# Tuning a nanobody against endoribonuclease YbeY

An exposed helical phenylalanine is the landmark of this site on YbeY, an endoribonuclease from Burkholderiales. It sits beside the aromatic rings of a nearby strand, forming a hydrophobic patch with a charged rim. All structures and binding changes here come from computer prediction, and none has been measured in the lab.

Target: MATELSLSVQYGVADARLPRWRLRRWVQYALAGAAGDGHAGLAGAELGLRLVGLAEGRRLNREFRGRDYATNVLTFEYGTGPDGVARGDIVVCVPVLAREAREQRKTLLDHAAHLTVHGTLHALGYDHIKAGEARRMEALETAVLARMGIADPYLAA

Starting nanobody: EVQVVESGGGLVQPGGSLRLSCAASGFNFGERPYLMAWYRQAPGNQHERVAIIYDEDSAFYRDSVKGRFTISRDNAKNTGYLQMNSLKSEDTAVYYCATLILKDSERIPMDDYWGQGTQVTVSS

A model of the two together, with the target as the first chain:
């Protein structure tokens, strides 16, 4: 059974390259990957995805992580309820996403897909702080992106 | 122990307004980073999130309520609110408040605290 997705997309900044259907597709691929990696028991996922500019991204990062700069993705993890539904919110800072894509010589769409998959997995409780967990999460991200024809984001130069 | 209690539901005609309140105890708003969200459930349906507030300048709304509902909070009163205007019959549901309090540190894991719900009925 595929994980049932309720996705709310909100545009704090607009970007014609990031329509709701594309963002939803990326989240769905991440959920499918997670189901194959041991999250098959989720009844659903209820996620918010907000695209923000530098000011809102900086403010939220400072308030919730204590760091006074805009980061690329913030993920709020609300856990999985007794109904089997995982809940969370993903905040993507579009100017940071665009800068990083240029710096890493990626298309904006490839980098946005990576960050959306990354944020979705974090919302499901995946972590990349400890080395073993990081390798598992990064391997899953790479596999999910490969199914969409996107190159491994973790390859060195 | 953190507890939240909803109030302000009731019967209202289509086009009317209601203001829901979410009073918290066992935690003082503003002591730690927190979120407040409103969910609803109609009979036979799953829970759906209606709105969530991160700070006074950052709130998200379900598309079906955007422009009609406004979420807010008042740290001094330890209370959150959902102002519901231009109510429609499809807004009929039990509305639940959730307060989500930052646990710790490096990721943003949150503890969730839910109220018992308040009924909102929109009918002629």
């Amino acid at each position: 059974m595929a994980t049932e997705l309720s996705l709310s997309v909100q545009y704090g900044v607009a970007d014609a390259r990031l329509p709701r259907w594309r963002l939803r597709r990326w989240v769905q691929y991440a959920l499918a990957g997670a189901a194959g990696d041991g999250h098959a028991g989720l009844a659903g996922a209820e996620l918010g995805l907000r695209l923000v500019g530098l000011a809102e991204g900086r403010r939220l990062n400072r308030e919730f992580r204590g760091r006074d700069y805009a980061t690329n993705v913030l993920t709020f993890e609300y856990g999985t309820g007794p109904d089997g539904v995982a809940r969370g919110d993903i905040v993507v800072c579009v100017p940071v996403l665009a800068r990083e894509a240029r710096e890493q010589r990626k298309t904006l769409l490839d980098h946005a897909a990576h960050l959306t998959v990354h944020g979705t997995l974090h919302a499901l409780g995946y972590d990349h702080i400890k080395a073993g967990e990081a390798r598992r999460m990064e391997a899953l991200e790479t596999a999910v992106l490969a199914r969409m024809g996107i190159a491994d984001p973790y390859l060195a130069a | 122990e953190v507890q939240v209690v909803e109030s302000g539901g009731g019967l209202v005609q289509p086009g009317g307004s209601l203001r829901l309140s979410c009073a918290a105890s066992g935690f003082n708003f503003g002591e730690r980073p927190y979120l407040m969200a409103w969910y609803r459930q109609a009979p036979g349906n799953q829970h759906e999130r209606v709105a969530i507030i991160y700070d006074e300048d950052s709130a998200f709304y379900r598309d079906s309520v955007k422009g009609r509902f406004t979420i807010s909070r008042d740290n001094a009163k330890n209370t959150g609110y959902l102002q519901m205007n231009s109510l429609k019959s499809e807004d009929t549901a039990v509305y639940y408040c959730a307060t989500l309090i930052l646990k710790d540190s490096e990721r943003i894991p949150m503890d969730d605290y839910w109220g018992q719900g308040t009924q909102v009925t929109v009918s002629s």

Numbering is sequential along each chain, with no antibody scheme. The patch consists of target F64, F76 and Y78, which the starting binder covers with residues including L35 in CDR1 and I108 in CDR3. CDR2 reaches across to target Q10, R50 and D89, while the CDR3 backbone pairs with target E77. Each variant is built on the running best and compared with it.

## 1. A59G + F60I

In silico, A59G + F60I should raise affinity for the target. In CDR2, alanine only grazes the target, whereas glycine makes a backbone hydrogen bond to target R50. Isoleucine keeps phenylalanine's contacts with target Q10 and R50 and adds S8, G48 and D89. Binder K66 also gains a hydrogen bond to the target's V9 backbone.

Smaller residues may let CDR2 settle closer, though the credit cannot be divided. Both mutations carry forward.

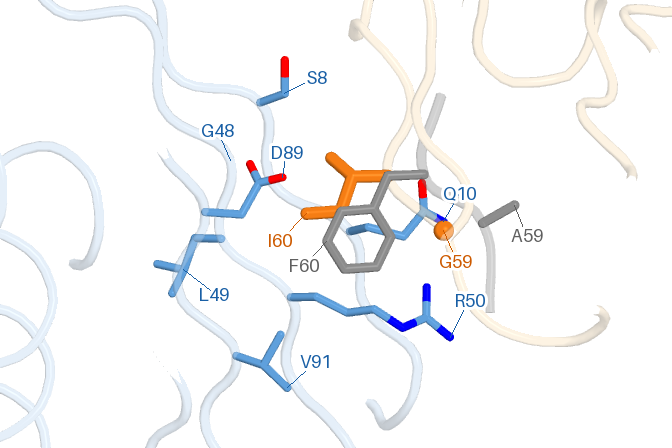
A59G + F60I near target S8, Q10, R50 and D89, with old side chains gray, new ones orange and target residues blue. In every panel, a dashed line is a polar contact in that particular model; the discussion ignores those that don't recur across predictions.

## 2. Y61P

The Y61P variant's predicted affinity falls sharply. Binder Y61 hydrogen-bonds through its backbone to target Q10, and with proline the complex cannot be placed reliably. Proline lacks an amide hydrogen and restricts the backbone, either of which could disrupt that bond.

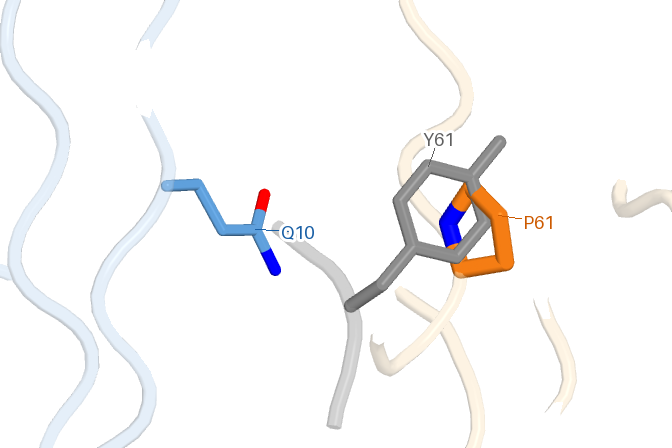
Y61P beside target Q10.

## 3. G59K

The G59K variant is expected to bind about as well. The backbone bond to target R50 survives, so it apparently does not require glycine. Added hydrogen bonds from binder Y54 to target Y78 and binder D57 to target R50 bring no clear benefit. Glycine stays.

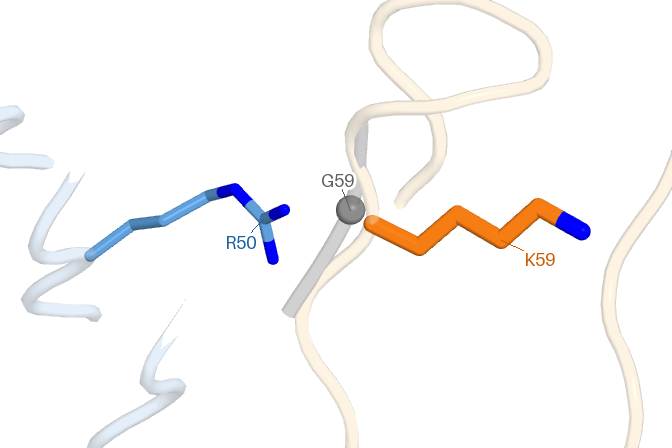
G59K beside target R50.

## 4. Y54F

Y54F: a better predicted binder. This CDR2 tyrosine touches target F76 and hydrogen-bonds to D89. Phenylalanine gives up the bond but touches both residues, plus target R50 and V91. Binder E106 also gains a backbone bond to target R65. Perhaps the ring seats more comfortably without a hydroxyl to accommodate. Y54F joins the running best.

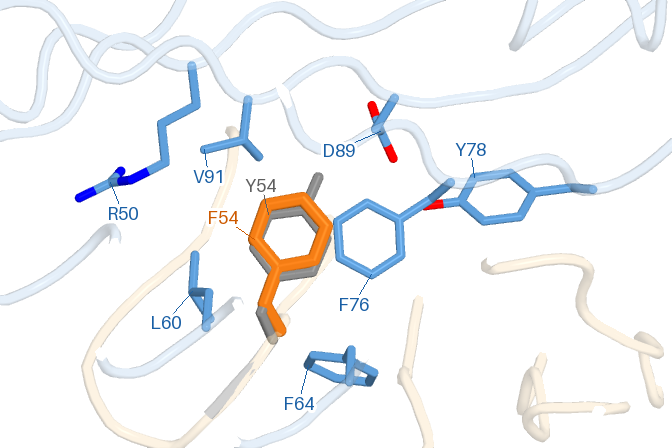
Y54F among target R50, F76, D89 and V91.

## 5. I60Q

In silico, I60Q should lower affinity substantially. Glutamine hydrogen-bonds to the backbone of target S8 and L49 and still touches Q10, but loses isoleucine's packing against G48, R50 and D89. Binder S58 also loses its bond to target R59. The new bonds probably cannot repay the lost packing and the cost of burying an amide.

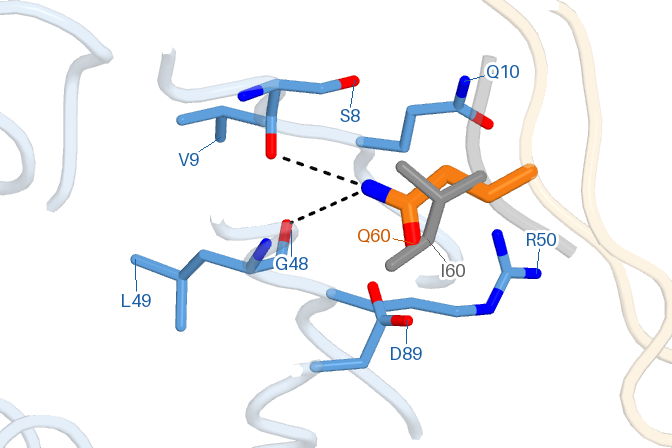
I60Q among target S8, Q10, L49 and R50.

## 6. Y61H

The Y61H variant's computed affinity is maintained. Histidine makes the same backbone bond to target Q10 as tyrosine. Together with the proline result, this suggests that the main chain matters more here than the identity of the ring. Tyrosine stays.

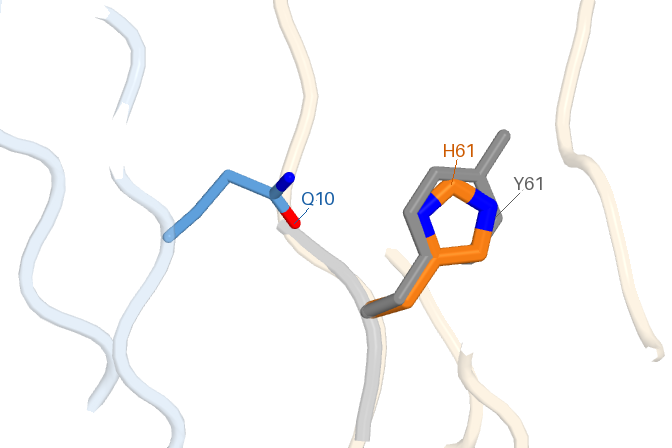
Y61H beside target Q10.

## 7. S58T

The S58T variant is predicted to bind worse. This CDR2 serine hydrogen-bonds to E56 and R59 on a target helix and rests against L60. Threonine keeps all of that and adds packing against target R50 and E56, but binder F54 loses target V91. The extra methyl may nudge the loop out of position.

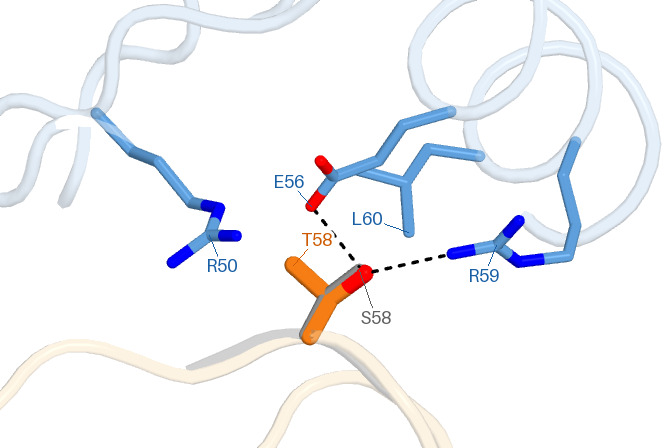
S58T among target R50, E56, R59 and L60.

## 8. L35Y + I60D

L35Y + I60D: a far worse predicted binder. Beforehand, binder L35 lies against target F64 and Y78, and I60 against the target's sheet. The variant has no dependable modelled arrangement. Tyrosine might crowd the aromatic patch, or aspartate might repel target D89, but neither effect is isolated.

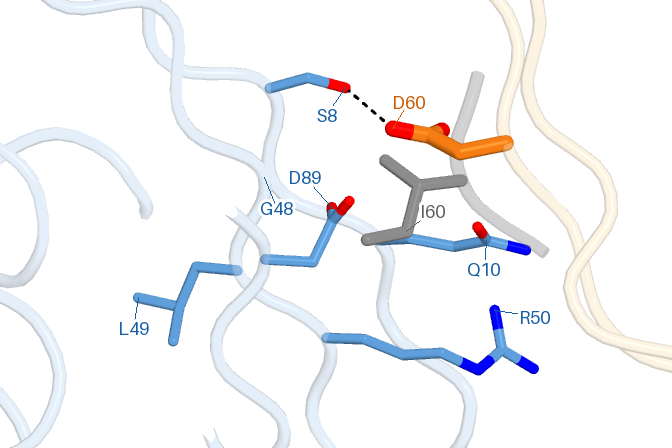
I60D among target S8, Q10, R50 and D89.

## 9. Y34I

In silico, Y34I should not appreciably alter affinity. Either residue at this CDR1 position only skims target F64, which probably explains the tolerance. A new contact between binder R107 and target D127 makes no evident difference, and tyrosine stays.

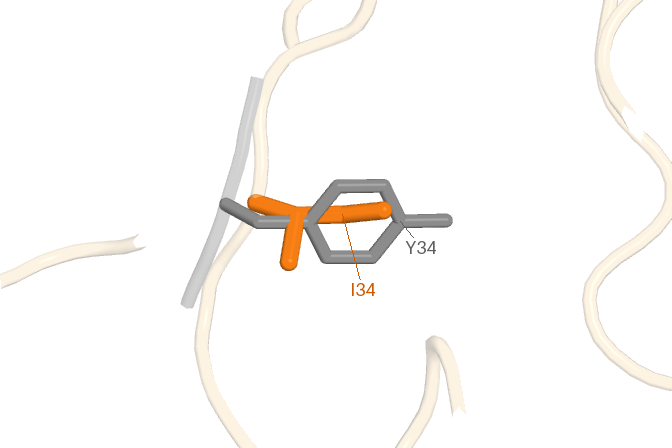
Y34I, with no target residue near enough to draw.

## 10. M110F

The M110F variant's predicted affinity rises sharply. In CDR3, methionine touches target Y78 and shares a backbone hydrogen bond with E77. Phenylalanine loses that bond but contacts both target F76 and Y78. Elsewhere, binder F54 gains target L60, and binder E106 loses its bond to target R65.

A rigid ring plausibly fits the aromatic patch well enough to outweigh the lost bonds. M110F carries forward.

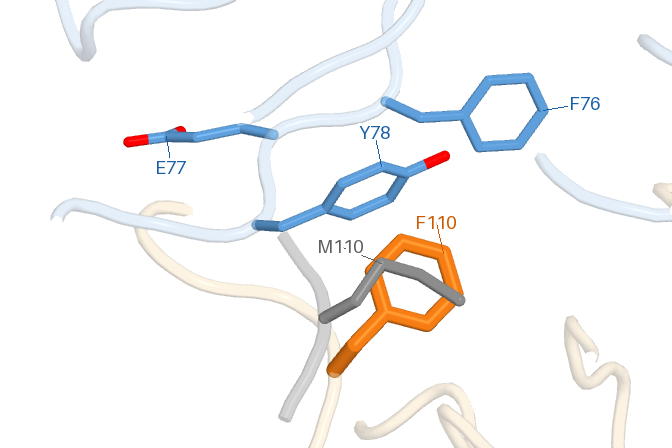
M110F beside target F76, E77 and Y78.

## 11. S58L

The S58L variant is expected to bind much worse. Leucine touches target R50 and L60 but cannot replace serine's hydrogen bonds to E56 and R59. Binder G59 also loses its bond to target R50, and binder I60 loses target S8, suggesting that the bulk displaces neighbouring residues.

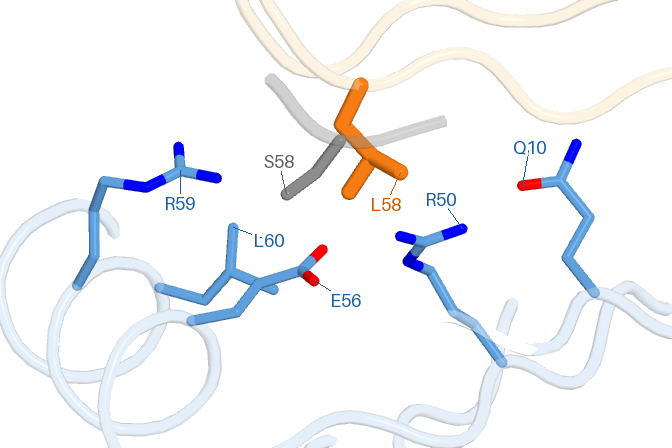
S58L among target R50, E56, R59 and L60.

## 12. S58N + F110M

S58N + F110M: a much weaker binder in the prediction. Asparagine trades serine's bonds to target E56 and R59 for a bond to R50. Methionine recovers the backbone bond to target E77 but loses F76. Undoing M110F probably contributes, so asparagine's own effect remains unknown.

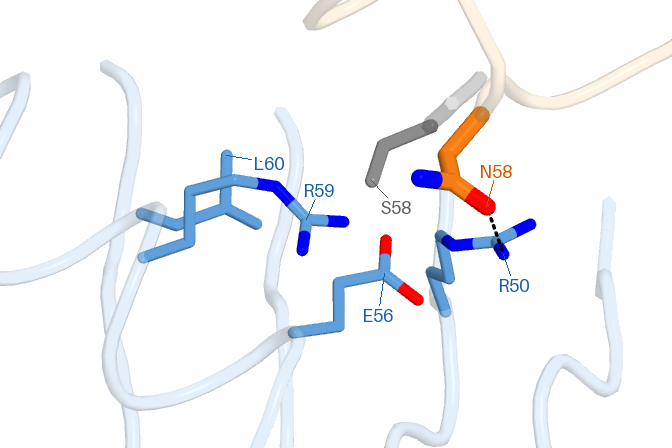
S58N among target R50, E56, R59 and L60.

## 13. S58F

In silico, S58F should lower affinity greatly. The ring lies against target R50, E56 and L60, but serine's hydrogen bonds disappear, as does the bond from binder G59 to target R50. As with leucine, hydrophobic bulk seems a poor substitute for a small hydroxyl.

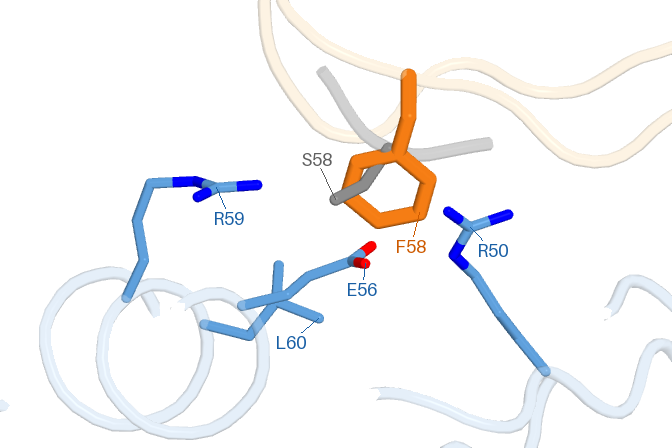
S58F among target R50, E56, R59 and L60.

## 14. I60W

The I60W variant's computed affinity drops steeply. Tryptophan keeps target Q10, R50 and D89 and reaches V91, but loses S8, G48 and L49. Binder F54 and S58 both lose target L60, and new salt bridges elsewhere do not compensate. The indole is probably too large for isoleucine's niche.

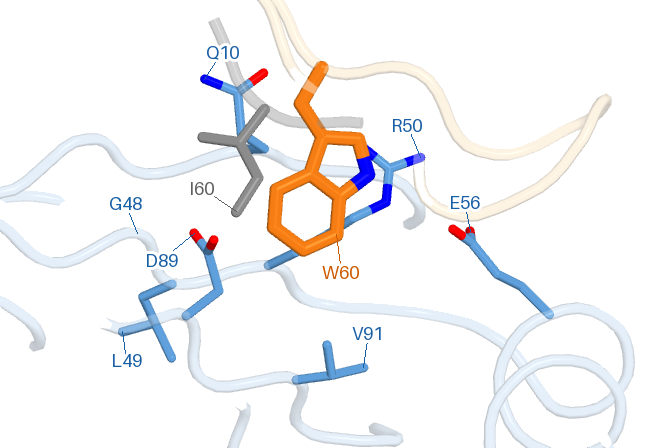
I60W among target Q10, R50, D89 and V91.

## 15. P109T

The P109T variant is predicted to bind better. Proline in CDR3 hardly reaches target E77, while threonine sits against it. Salt bridges also form from binder R73 to target E63 and binder E106 to target R67. Those appear with I60W too, so they guarantee nothing, but releasing proline's constraint may help the loop fit. P109T carries forward.

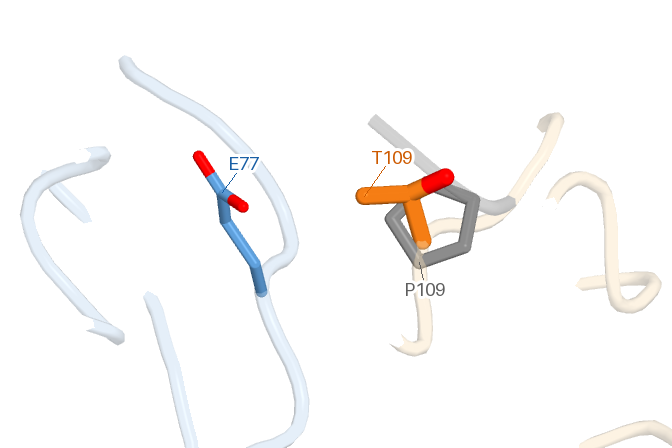
P109T beside target E77.

## 16. I108H

I108H: no real change in predicted binding. Isoleucine contacts target F64, R65, L74, T75 and F76. Histidine gives up some of that packing but hydrogen-bonds to the backbone of F64 and T75, and keeps the main-chain pairing with target E77. Binder E106 loses its salt bridge. Gains and losses may cancel, and isoleucine stays.

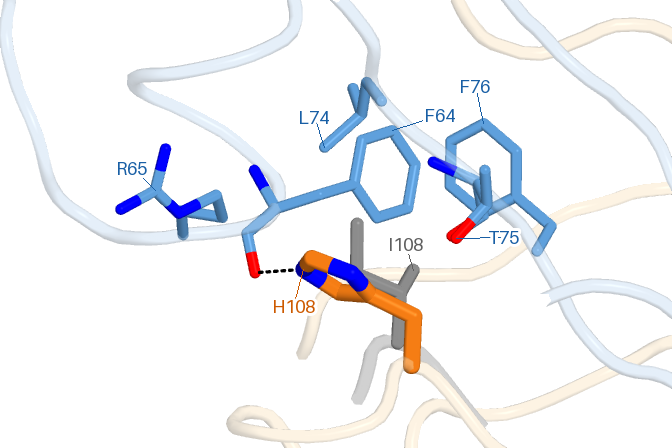
I108H among target F64, R65, T75 and F76.

## 17. S105M

In silico, S105M should leave affinity about the same. This CDR3 serine only brushes target F64 and R65. Methionine lies against both and adds a backbone bond to R65. The contacts do not explain the lack of benefit, and serine stays.

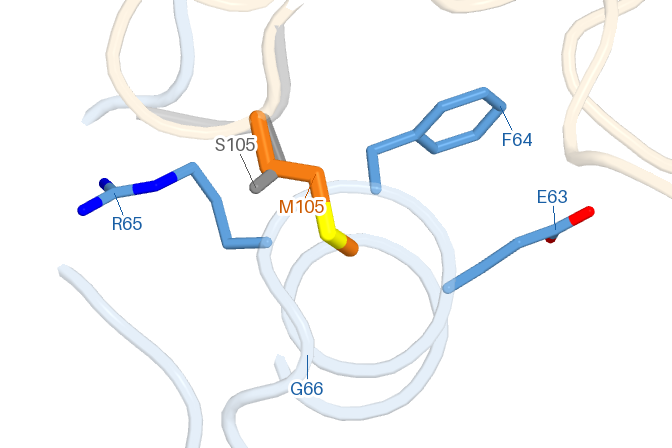
S105M near target E63, F64, R65 and G66.

## 18. I108Y

The I108Y variant's modelled affinity holds about level. Of isoleucine's packing partners, tyrosine keeps only target R65, and binder R73 loses its salt bridge. The backbone bond to target E77 persists, as with histidine, so it may matter more than the side chain. The running best is unchanged.

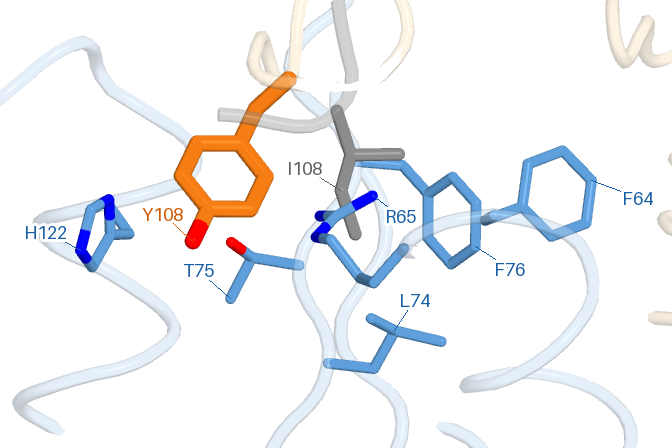
I108Y among target F64, R65, F76 and H122.

## The best design and what YbeY wants

The overall best is variant 15, carrying Y54F + A59G + F60I + P109T + M110F. It is predicted to bind far better than the start, with a confidently modelled interface.

Final nanobody: EVQVVESGGGLVQPGGSLRLSCAASGFNFGERPYLMAWYRQAPGNQHERVAIIFDEDSGIYRDSVKGRFTISRDNAKNTGYLQMNSLKSEDTAVYYCATLILKDSERITFDDYWGQGTQVTVSS

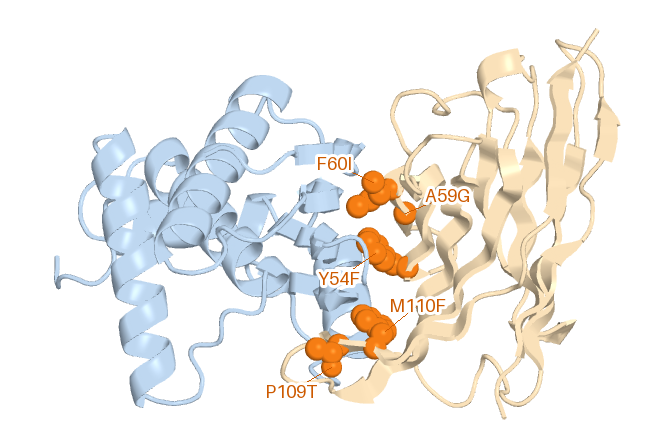
The final complex, with the target pale blue, the binder pale orange and side chains that differ from the start as orange spheres.

The predictions favor hydrophobic cover for target F64, F76 and Y78, especially phenylalanine at binder position 110, alongside L35 and I108. They prefer threonine to proline at binder 109. Position 108 accepts isoleucine, histidine or tyrosine, all of which preserve backbone pairing with target E77.

In CDR2, they favor a close fit: phenylalanine at 54, a small hydrogen-bonding serine at 58 facing target E56, and a compact, nonpolar isoleucine at 60 against the target's sheet. Binder positions 59 and 61 tolerate the substitutions that keep their backbone bonds to target R50 and Q10.

The changes to avoid, by these predictions, are extra bulk at binder 58, a polar or oversized side chain at 60, and proline at 61.